Substitutions in an antibody Fv designed against a rice U-box domain

The target was the U-box domain of U-box domain-containing protein 12 from Oryza sativa subsp. japonica.

Target sequence: IIPDEFRCPISLELMQDPVIVSSGQTYERSCIQKWLDSGHKTCPKTQQPLSHTSLTPNFVLKSLISQWCEANGIE

Starting Fv, numbered sequentially along each chain: VH: EVQLVQSGAEVKKPGSSVKVSCKASGYTFDKYAMHWVRQAPGQGLEWIGEIEIEFNLIKYNQKFKDRATLTVDKSTSTAYMELSSLRSEDTAVYYCAREFSSDEPYGFDVWGQGTLVTVSS VL: DIQMTQSPSSVSASVGDRVTITCKASQSISDYLAWYQQKPGKSPKLLIYKAGNLQSGVPSRFSDSGSGTDFTLTISSLQPEDFATYFCQQTYSGDRTFGGGTKVEIK

The predicted pose of the binder on its target:
Amino acid sequence: IIPDEFRCPISLELMQDPVIVSSGQTYERSCIQKWLDSGHKTCPKTQQPLSHTSLTPNFVLKSLISQWCEANGIE
Amino acid sequence: EVQLVQSGAEVKKPGSSVKVSCKASGYTFDKYAMHWVRQAPGQGLEWIGEIEIEFNLIKYNQKFKDRATLTVDKSTSTAYMELSSLRSEDTAVYYCAREFSSDEPYGFDVWGQGTLVTVSS
Amino acid sequence: DIQMTQSPSSVSASVGDRVTITCKASQSISDYLAWYQQKPGKSPKLLIYKAGNLQSGVPSRFSDSGSGTDFTLTISSLQPEDFATYFCQQTYSGDRTFGGGTKVEIK
Repeated sequence: IIPDEFRCPISLELMQDPVIVSSGQTYERSCIQKWLDSGHKTCPKTQQPLSHTSLTPNFVLKSLISQWCEANGIE
Repeated sequence: EVQLVQSGAEVKKPGSSVKVSCKASGYTFDKYAMHWVRQAPGQGLEWIGEIEIEFNLIKYNQKFKDRATLTVDKSTSTAYMELSSLRSEDTAVYYCAREFSSDEPYGFDVWGQGTLVTVSS
Repeated sequence: DIQMTQSPSSVSASVGDRVTITCKASQSISDYLAWYQQKPGKSPKLLIYKAGNLQSGVPSRFSDSGSGTDFTLTISSLQPEDFATYFCQQTYSGDRTFGGGTKVEIK
């Protein structure tokens, strides 16, 4: 029942700390960090090389997820 | 020695399924992605899909998305490809092939010996 | 998906000849290209990865050039064991598209 856009493409779980990678895809920070720490330099979803490994917080999505959770009684 | 050893040839009827195994040895199984590629008689190579084993990320060629299933058993270092709703056009040699999953895509450096799947009435 | 167009489809050459095979991608793949050799009844064998990188154990007569969309595999002095079919593959995206293959026949 959780919207797919609120799920991390790696874990398939609701994101708590969504971050954007250079491909434009959003992931749970801890999941994408593990991916990068293992030596990967590609976007897990698109499999294309990332131009950089900086992670940018997705505050808009985080807010939308928080609002959805509140509306549905989820913590 | 790094090896990928596939299950034996299969003869199947249209509409049935086949599951091909690929047992890996001689390397750290979850440091490589496993790919599946097929080759119809006299034809070129066609990518079926990939399972990135460490993170369990699975990607399929859109052509096979509804019929192919890729799985692994980490405890036996074995990958599996199942293809359902078989047709005569699925007659081909099916290969497993590994790719180093860290850093950059290096291509498929080790291939299994191939498994002939024949689909006939 | 990224289409790979390989030419020629076949070539007949003599031992000692220089053979070139071309591969064109439908969009830029930077240098994410691999080349494979396949002999009849055998699995493909990786020759070159990430354009320009010769796989260990591959003879130095094999080389490639190109980036972006246009790539070339060269066999500088063809040997009898080089009779095979050669495939390019883009490794830029997850769909891992192969070229149609080039059969090299010894005259």

All structures and outcomes described here reflect computational predictions of the interface, not laboratory measurements.

Round 1 combined heavy-chain L57Y and S101T with light-chain Y92L and G94E. Against the starting design, the set lost on predicted binding and was discarded. Heavy-chain L57 had rested against target W35 and P44, light-chain Y92 against target Q48 and P49, and the light-chain G94 backbone had hydrogen-bonded to target Q47. The variant could not be placed reliably, and no single substitution could be blamed.

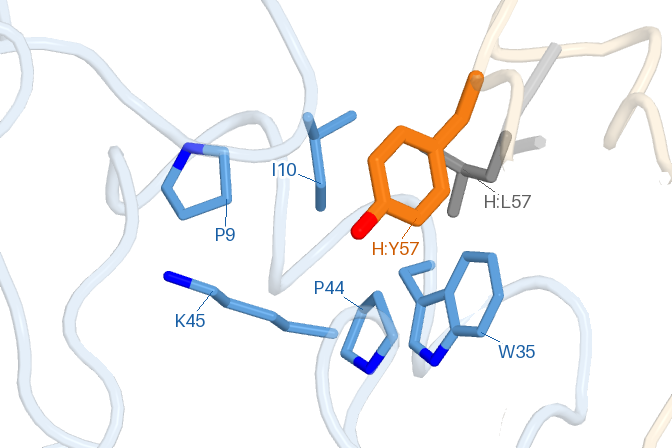
Heavy-chain L57Y near target I10, W35 and P44, with the old side chain gray, the new one orange and target residues blue. In every panel, a dashed line is a polar contact in that particular model; a bond that most other predictions lack is treated as absent in the text.

In round 2, heavy-chain D30T, F100Y, S101T and E104D were together predicted to be slightly detrimental to binding and were dropped. None of the original residues had touched the target consistently, and the new pose was uncertain, so contacts offered no explanation.

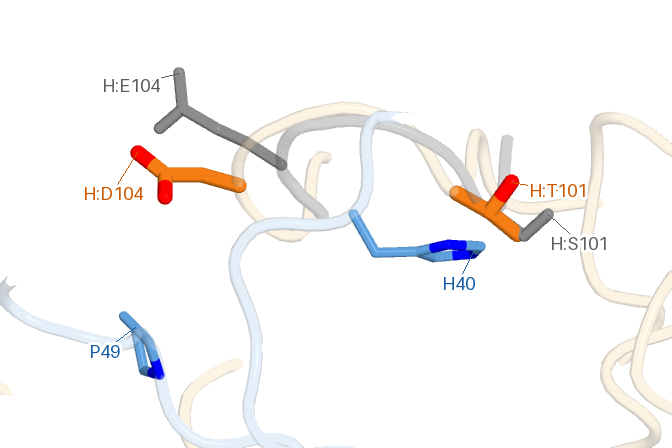
Heavy-chain S101T and E104D with target H40 and P49.

The round 3 variant, heavy-chain E54L, was expected to bind about as well as the starting design, which was retained. Glutamate had hydrogen-bonded to target S38, whereas leucine only grazed it. That bond was perhaps dispensable, or offset by new ones from heavy-chain K59 and S102 to target K45 and H40, respectively.

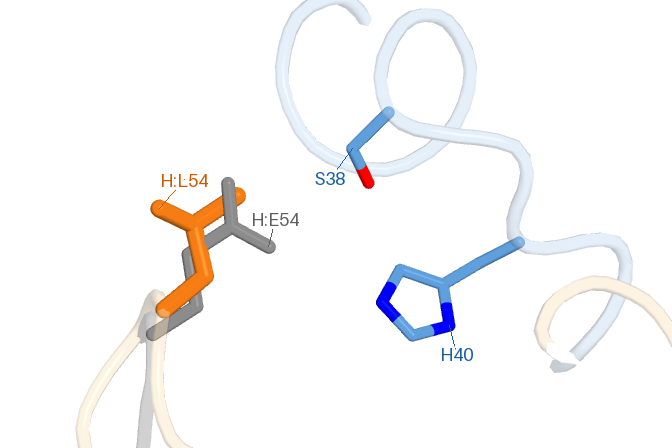
Heavy-chain E54L with target S38 and H40.

In round 4, heavy-chain F55G lost heavily on predicted binding against the best design so far and was rejected. The phenylalanine ring had lain against helical target residues K34, W35 and S38. Glycine, lacking a side chain, presumably left this surface uncovered, although no dependable pose emerged.

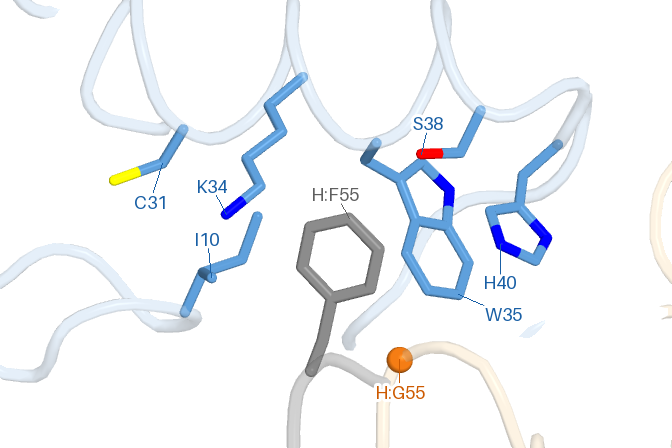
Heavy-chain F55G with target K34, W35 and S38.

Light-chain Y32Q, in round 5, was computed to be neutral for binding and was not adopted. Tyrosine had packed against target P49, while glutamine made no lasting contact. The pose shifted, and heavy-chain E54 exchanged its hydrogen bond to target S38 for a salt bridge to target K34, which may have compensated.

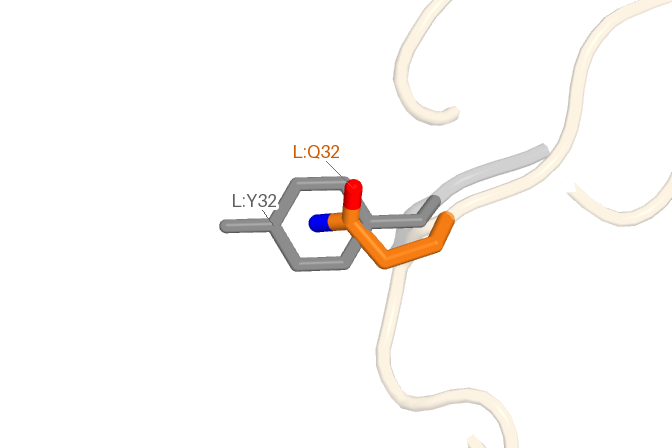
Light-chain Y32Q, with the old binder superimposed on the new pose.

The round 6 variant, carrying heavy-chain E52V, F55V and S101K with light-chain Y92S, was predicted to bind worse and was set aside. Heavy-chain E52 and F55 had both contacted target W35, and light-chain Y92 had met target Q48 and P49. Smaller side chains plausibly covered these surfaces less well, but the pose was unresolved and the effects inseparable.

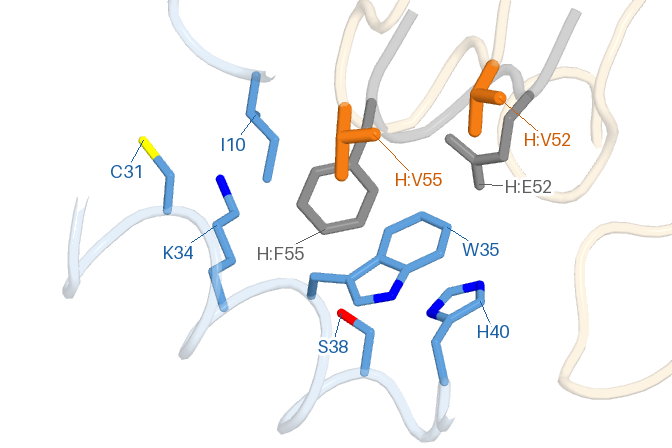
Heavy-chain F55V and E52V with target K34, W35, S38 and H40.

Round 7 introduced heavy-chain E52V, S101W and S102E with light-chain S93N. Against the best design so far, they lost on modelled binding and were dropped. Heavy-chain E52 had packed against target W35, whereas the serines had touched the target lightly at most. Larger replacements may have crowded the interface, though no reliable pose was available to show this.

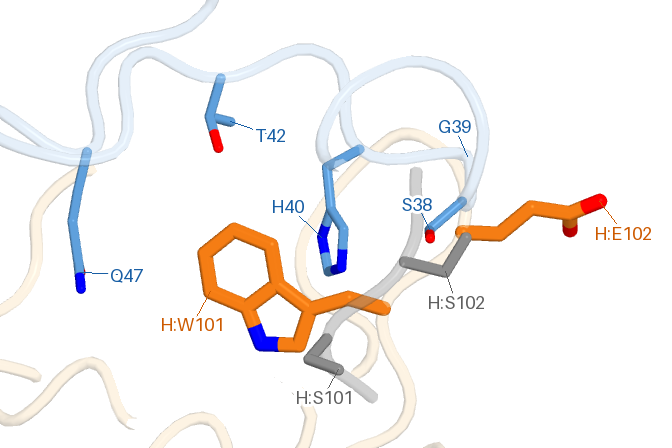
Heavy-chain S101W and S102E with target S38, G39 and H40.

In round 8, light-chain Y92S alone was predicted to be neutral for binding and was not kept. Serine gave up the tyrosine's packing against target Q48 and P49. In the shifted pose, heavy-chain E54 formed a salt bridge with target K34 and heavy-chain F55 reached target I10, possibly balancing the losses.

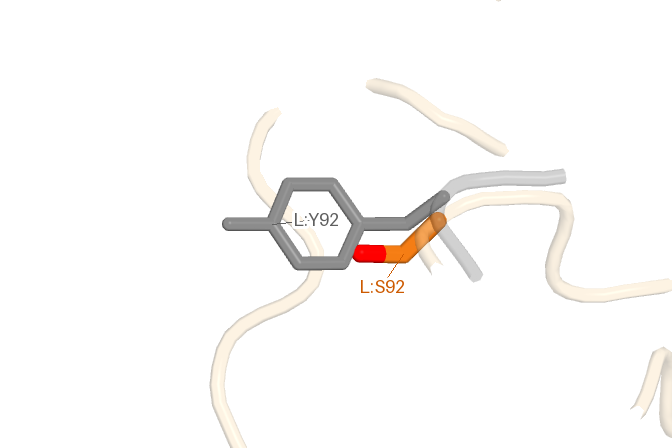
Light-chain Y92S, with the old binder superimposed on the new pose.

The round 9 variant, heavy-chain S101H, was expected to bind about the same and was left behind. Neither serine nor histidine engaged the target steadily. Nearby, the heavy-chain S102 backbone gained a hydrogen bond to target H40 while heavy-chain D103 lost its salt bridge to target K41, changes that may have cancelled.

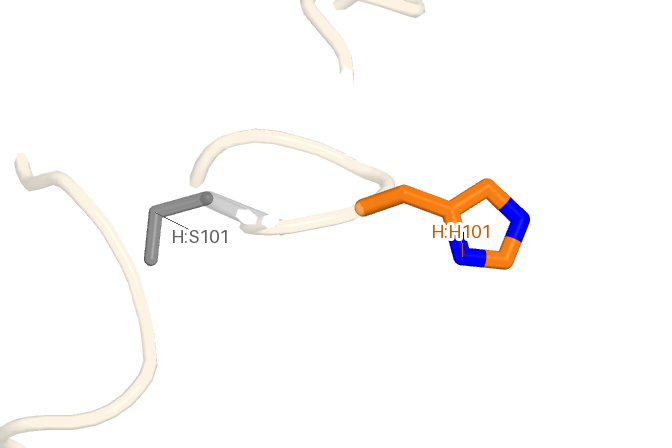
Heavy-chain S101H, with the old binder superimposed on the new pose.

Round 10 joined heavy-chain K31T, F55V and D103E with light-chain D95S. The combination fell far behind the best design so far on predicted binding and was rejected. The firm contacts at stake were those of heavy-chain F55 with the target helix and heavy-chain D103 with target K41. No trustworthy pose was obtained; round 4 made loss of the ring a plausible but unproven cause.

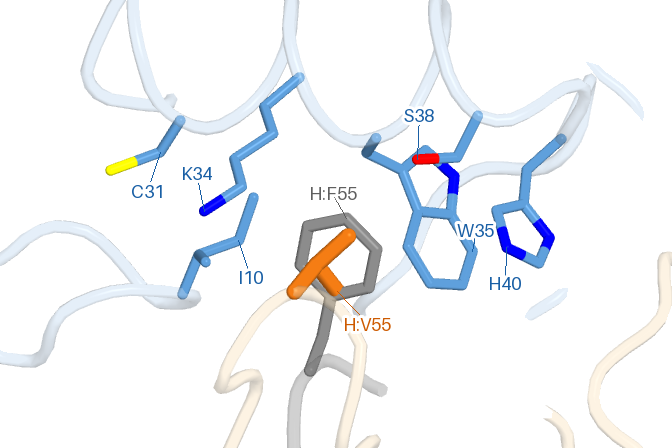
Heavy-chain F55V with target K34, W35 and S38.

Heavy-chain E52H, in round 11, was modelled as neutral for binding, leaving the starting design in place. Histidine preserved the packing against target W35 and added a hydrogen bond to target Q47. Heavy-chain E50 lost its own bond to that glutamine, suggesting an exchange of partners with little net gain.

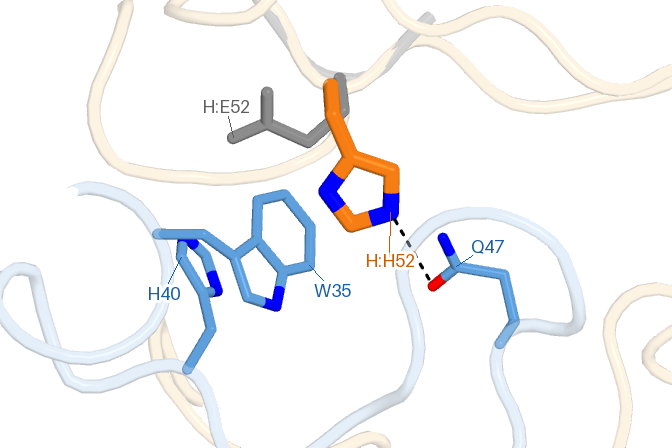
Heavy-chain E52H with target W35, H40 and Q47.

The round 12 variant, heavy-chain S102R, was predicted to bind slightly better and became the best design so far. Serine had only brushed target G39. Arginine packed against target S38 and hydrogen-bonded to its side chain and backbone, while its own backbone bonded to target H40. A long side chain rich in hydrogen-bond donors probably suited this helix end, where carbonyl groups are often exposed.

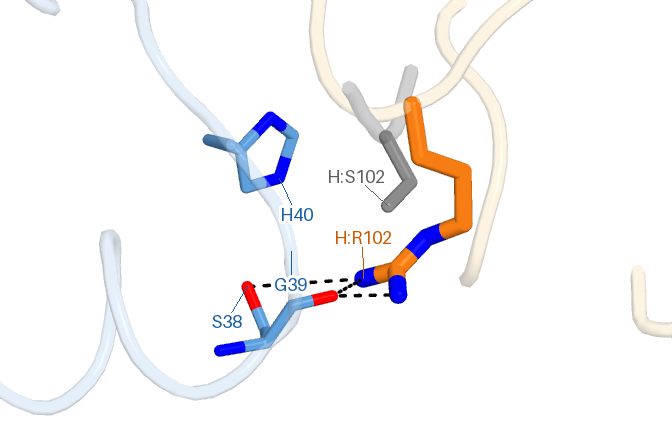
Heavy-chain S102R with target S38, G39 and H40.

In round 13, heavy-chain D103E won on predicted binding against the S102R design and was carried forward. Both acids made a backbone-to-backbone hydrogen bond and a salt bridge with target K41. Packing against that lysine lapsed, as did the bond from heavy-chain E50 to target Q47. The contacts therefore did not explain the gain, although the longer glutamate may have paired the charges more comfortably.

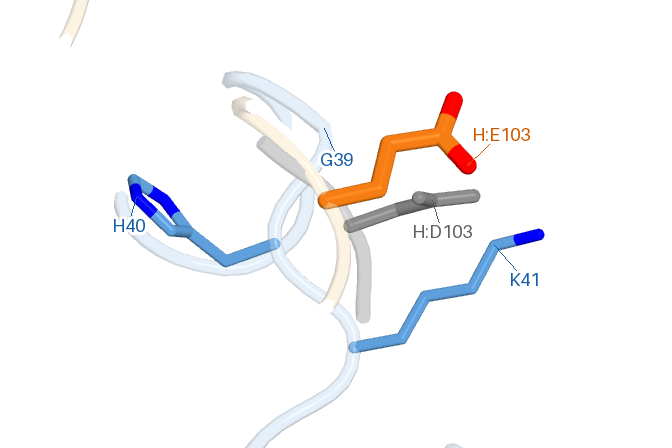
Heavy-chain D103E with target G39, H40 and K41.

In round 14, heavy-chain K59D, R102N and E103M with light-chain G94T were computed to be strongly detrimental to binding and were discarded. Heavy-chain K59 had lain against target K45 and Q47, heavy-chain R102 had bonded to the target S38 backbone, and heavy-chain E103 had paired with target K41. Asparagine has less reach than arginine and methionine cannot form a salt bridge, so either could have contributed, but the new pose was uncertain.

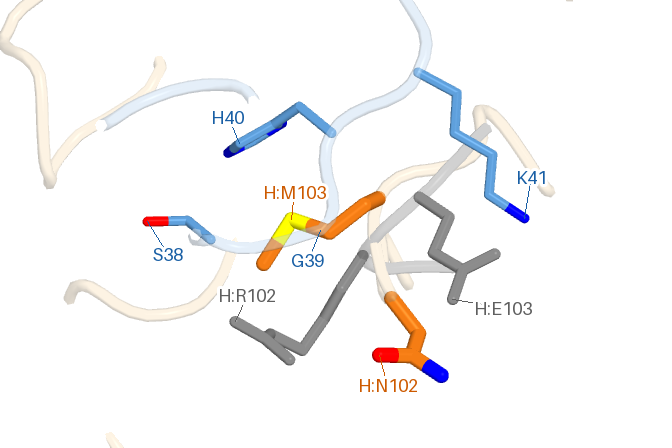
Heavy-chain E103M and R102N with target S38, H40 and K41.

The round 15 variant, heavy-chain E52D, was expected to bind about equally well and was not retained. Glutamate had by then packed against target W35 and H40; aspartate kept the former contact and hydrogen-bonded to the latter. The site apparently accommodated either length of acid.

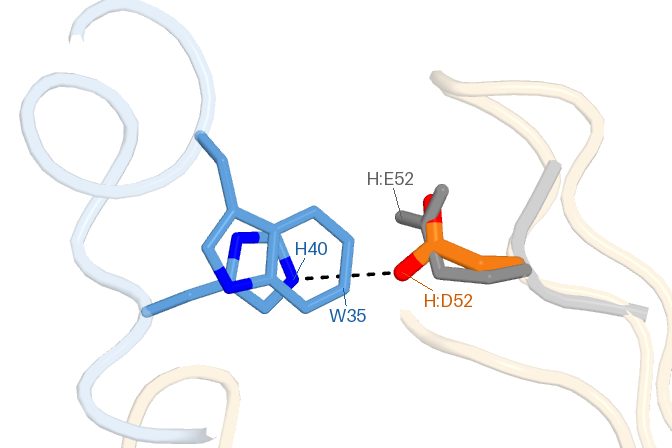
Heavy-chain E52D with target W35 and H40.

In round 16, light-chain S30R tied with the best design so far on predicted binding and was not adopted. Serine had made no stable contact, and arginine merely skimmed target P49. Heavy-chain R102 gained packing against target S38 and H40, perhaps offset by loss of the salt bridge from heavy-chain E103 to target K41.

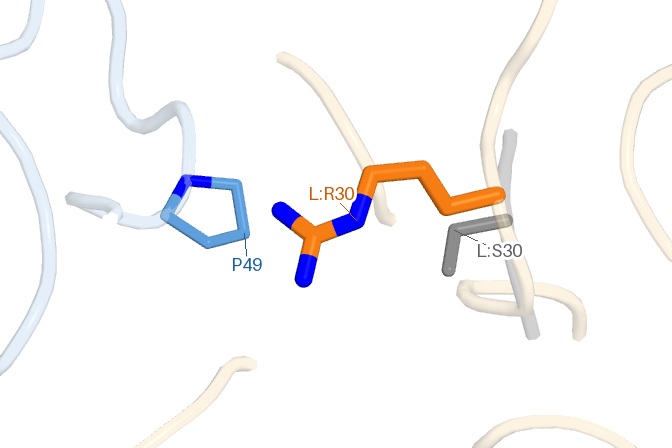
Light-chain S30R with target P49.

Round 17 combined heavy-chain Y32H and F100Y with light-chain I29V and S30R. The set was predicted to benefit binding and was kept. None of these positions contacted the target firmly before or after, though light-chain R30 grazed target P49. Heavy-chain R102 gained a hydrogen bond and packing with target H40, and heavy-chain E103 settled against target K41. This suggested an indirect adjustment of the heavy-chain CDR3 loop that could not be assigned to any one substitution.

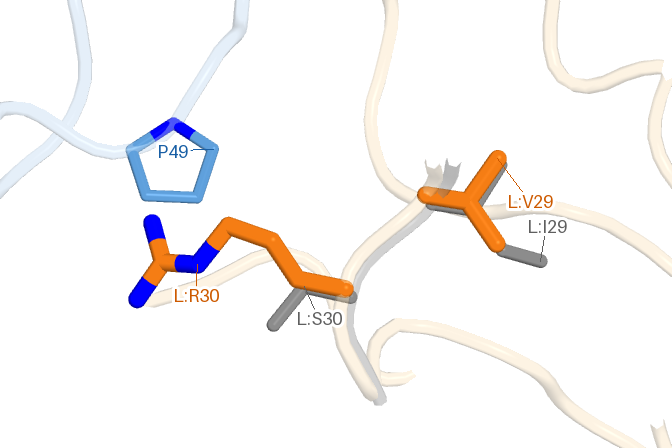
Light-chain S30R and I29V with target P49.

The best design overall carried heavy-chain Y32H, F100Y, S102R and D103E with light-chain I29V and S30R. Its predicted binding was far better than that of the starting design, and its interface was modelled with moderate confidence.

Final sequence: VH: EVQLVQSGAEVKKPGSSVKVSCKASGYTFDKHAMHWVRQAPGQGLEWIGEIEIEFNLIKYNQKFKDRATLTVDKSTSTAYMELSSLRSEDTAVYYCAREYSREEPYGFDVWGQGTLVTVSS VL: DIQMTQSPSSVSASVGDRVTITCKASQSVRDYLAWYQQKPGKSPKLLIYKAGNLQSGVPSRFSDSGSGTDFTLTISSLQPEDFATYFCQQTYSGDRTFGGGTKVEIK

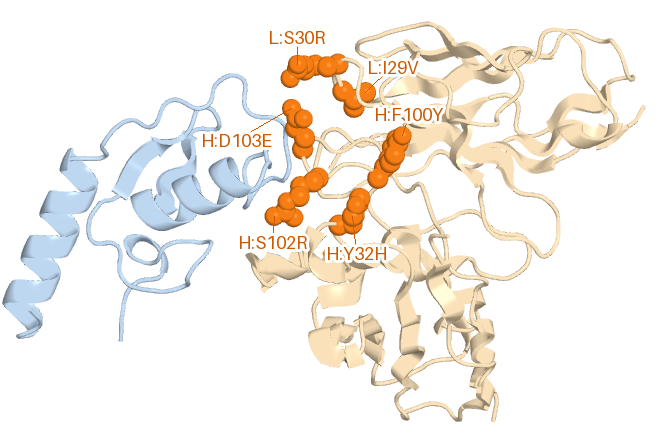
The final complex, with the target pale blue, the binder pale orange and side chains that differ from the start as orange spheres.

Overall, the predictions favored a large hydrophobic ring at heavy-chain position 55 against target K34, W35 and S38, a long hydrogen-bond donor at heavy-chain 102 for target S38 and H40, and an acid, preferably glutamate, at heavy-chain 103 for target K41. Heavy-chain L57 and K59 added packing against target I10, W35 and K45, but were never varied alone. Heavy-chain 52 accepted glutamate, aspartate or histidine beside target W35, and light-chain Y32 and Y92, near target P49, each tolerated a smaller polar residue. The predictions argued most directly against removing the heavy-chain F55 ring, and also disfavored combinations that replaced several contacting side chains with ones of different size or charge.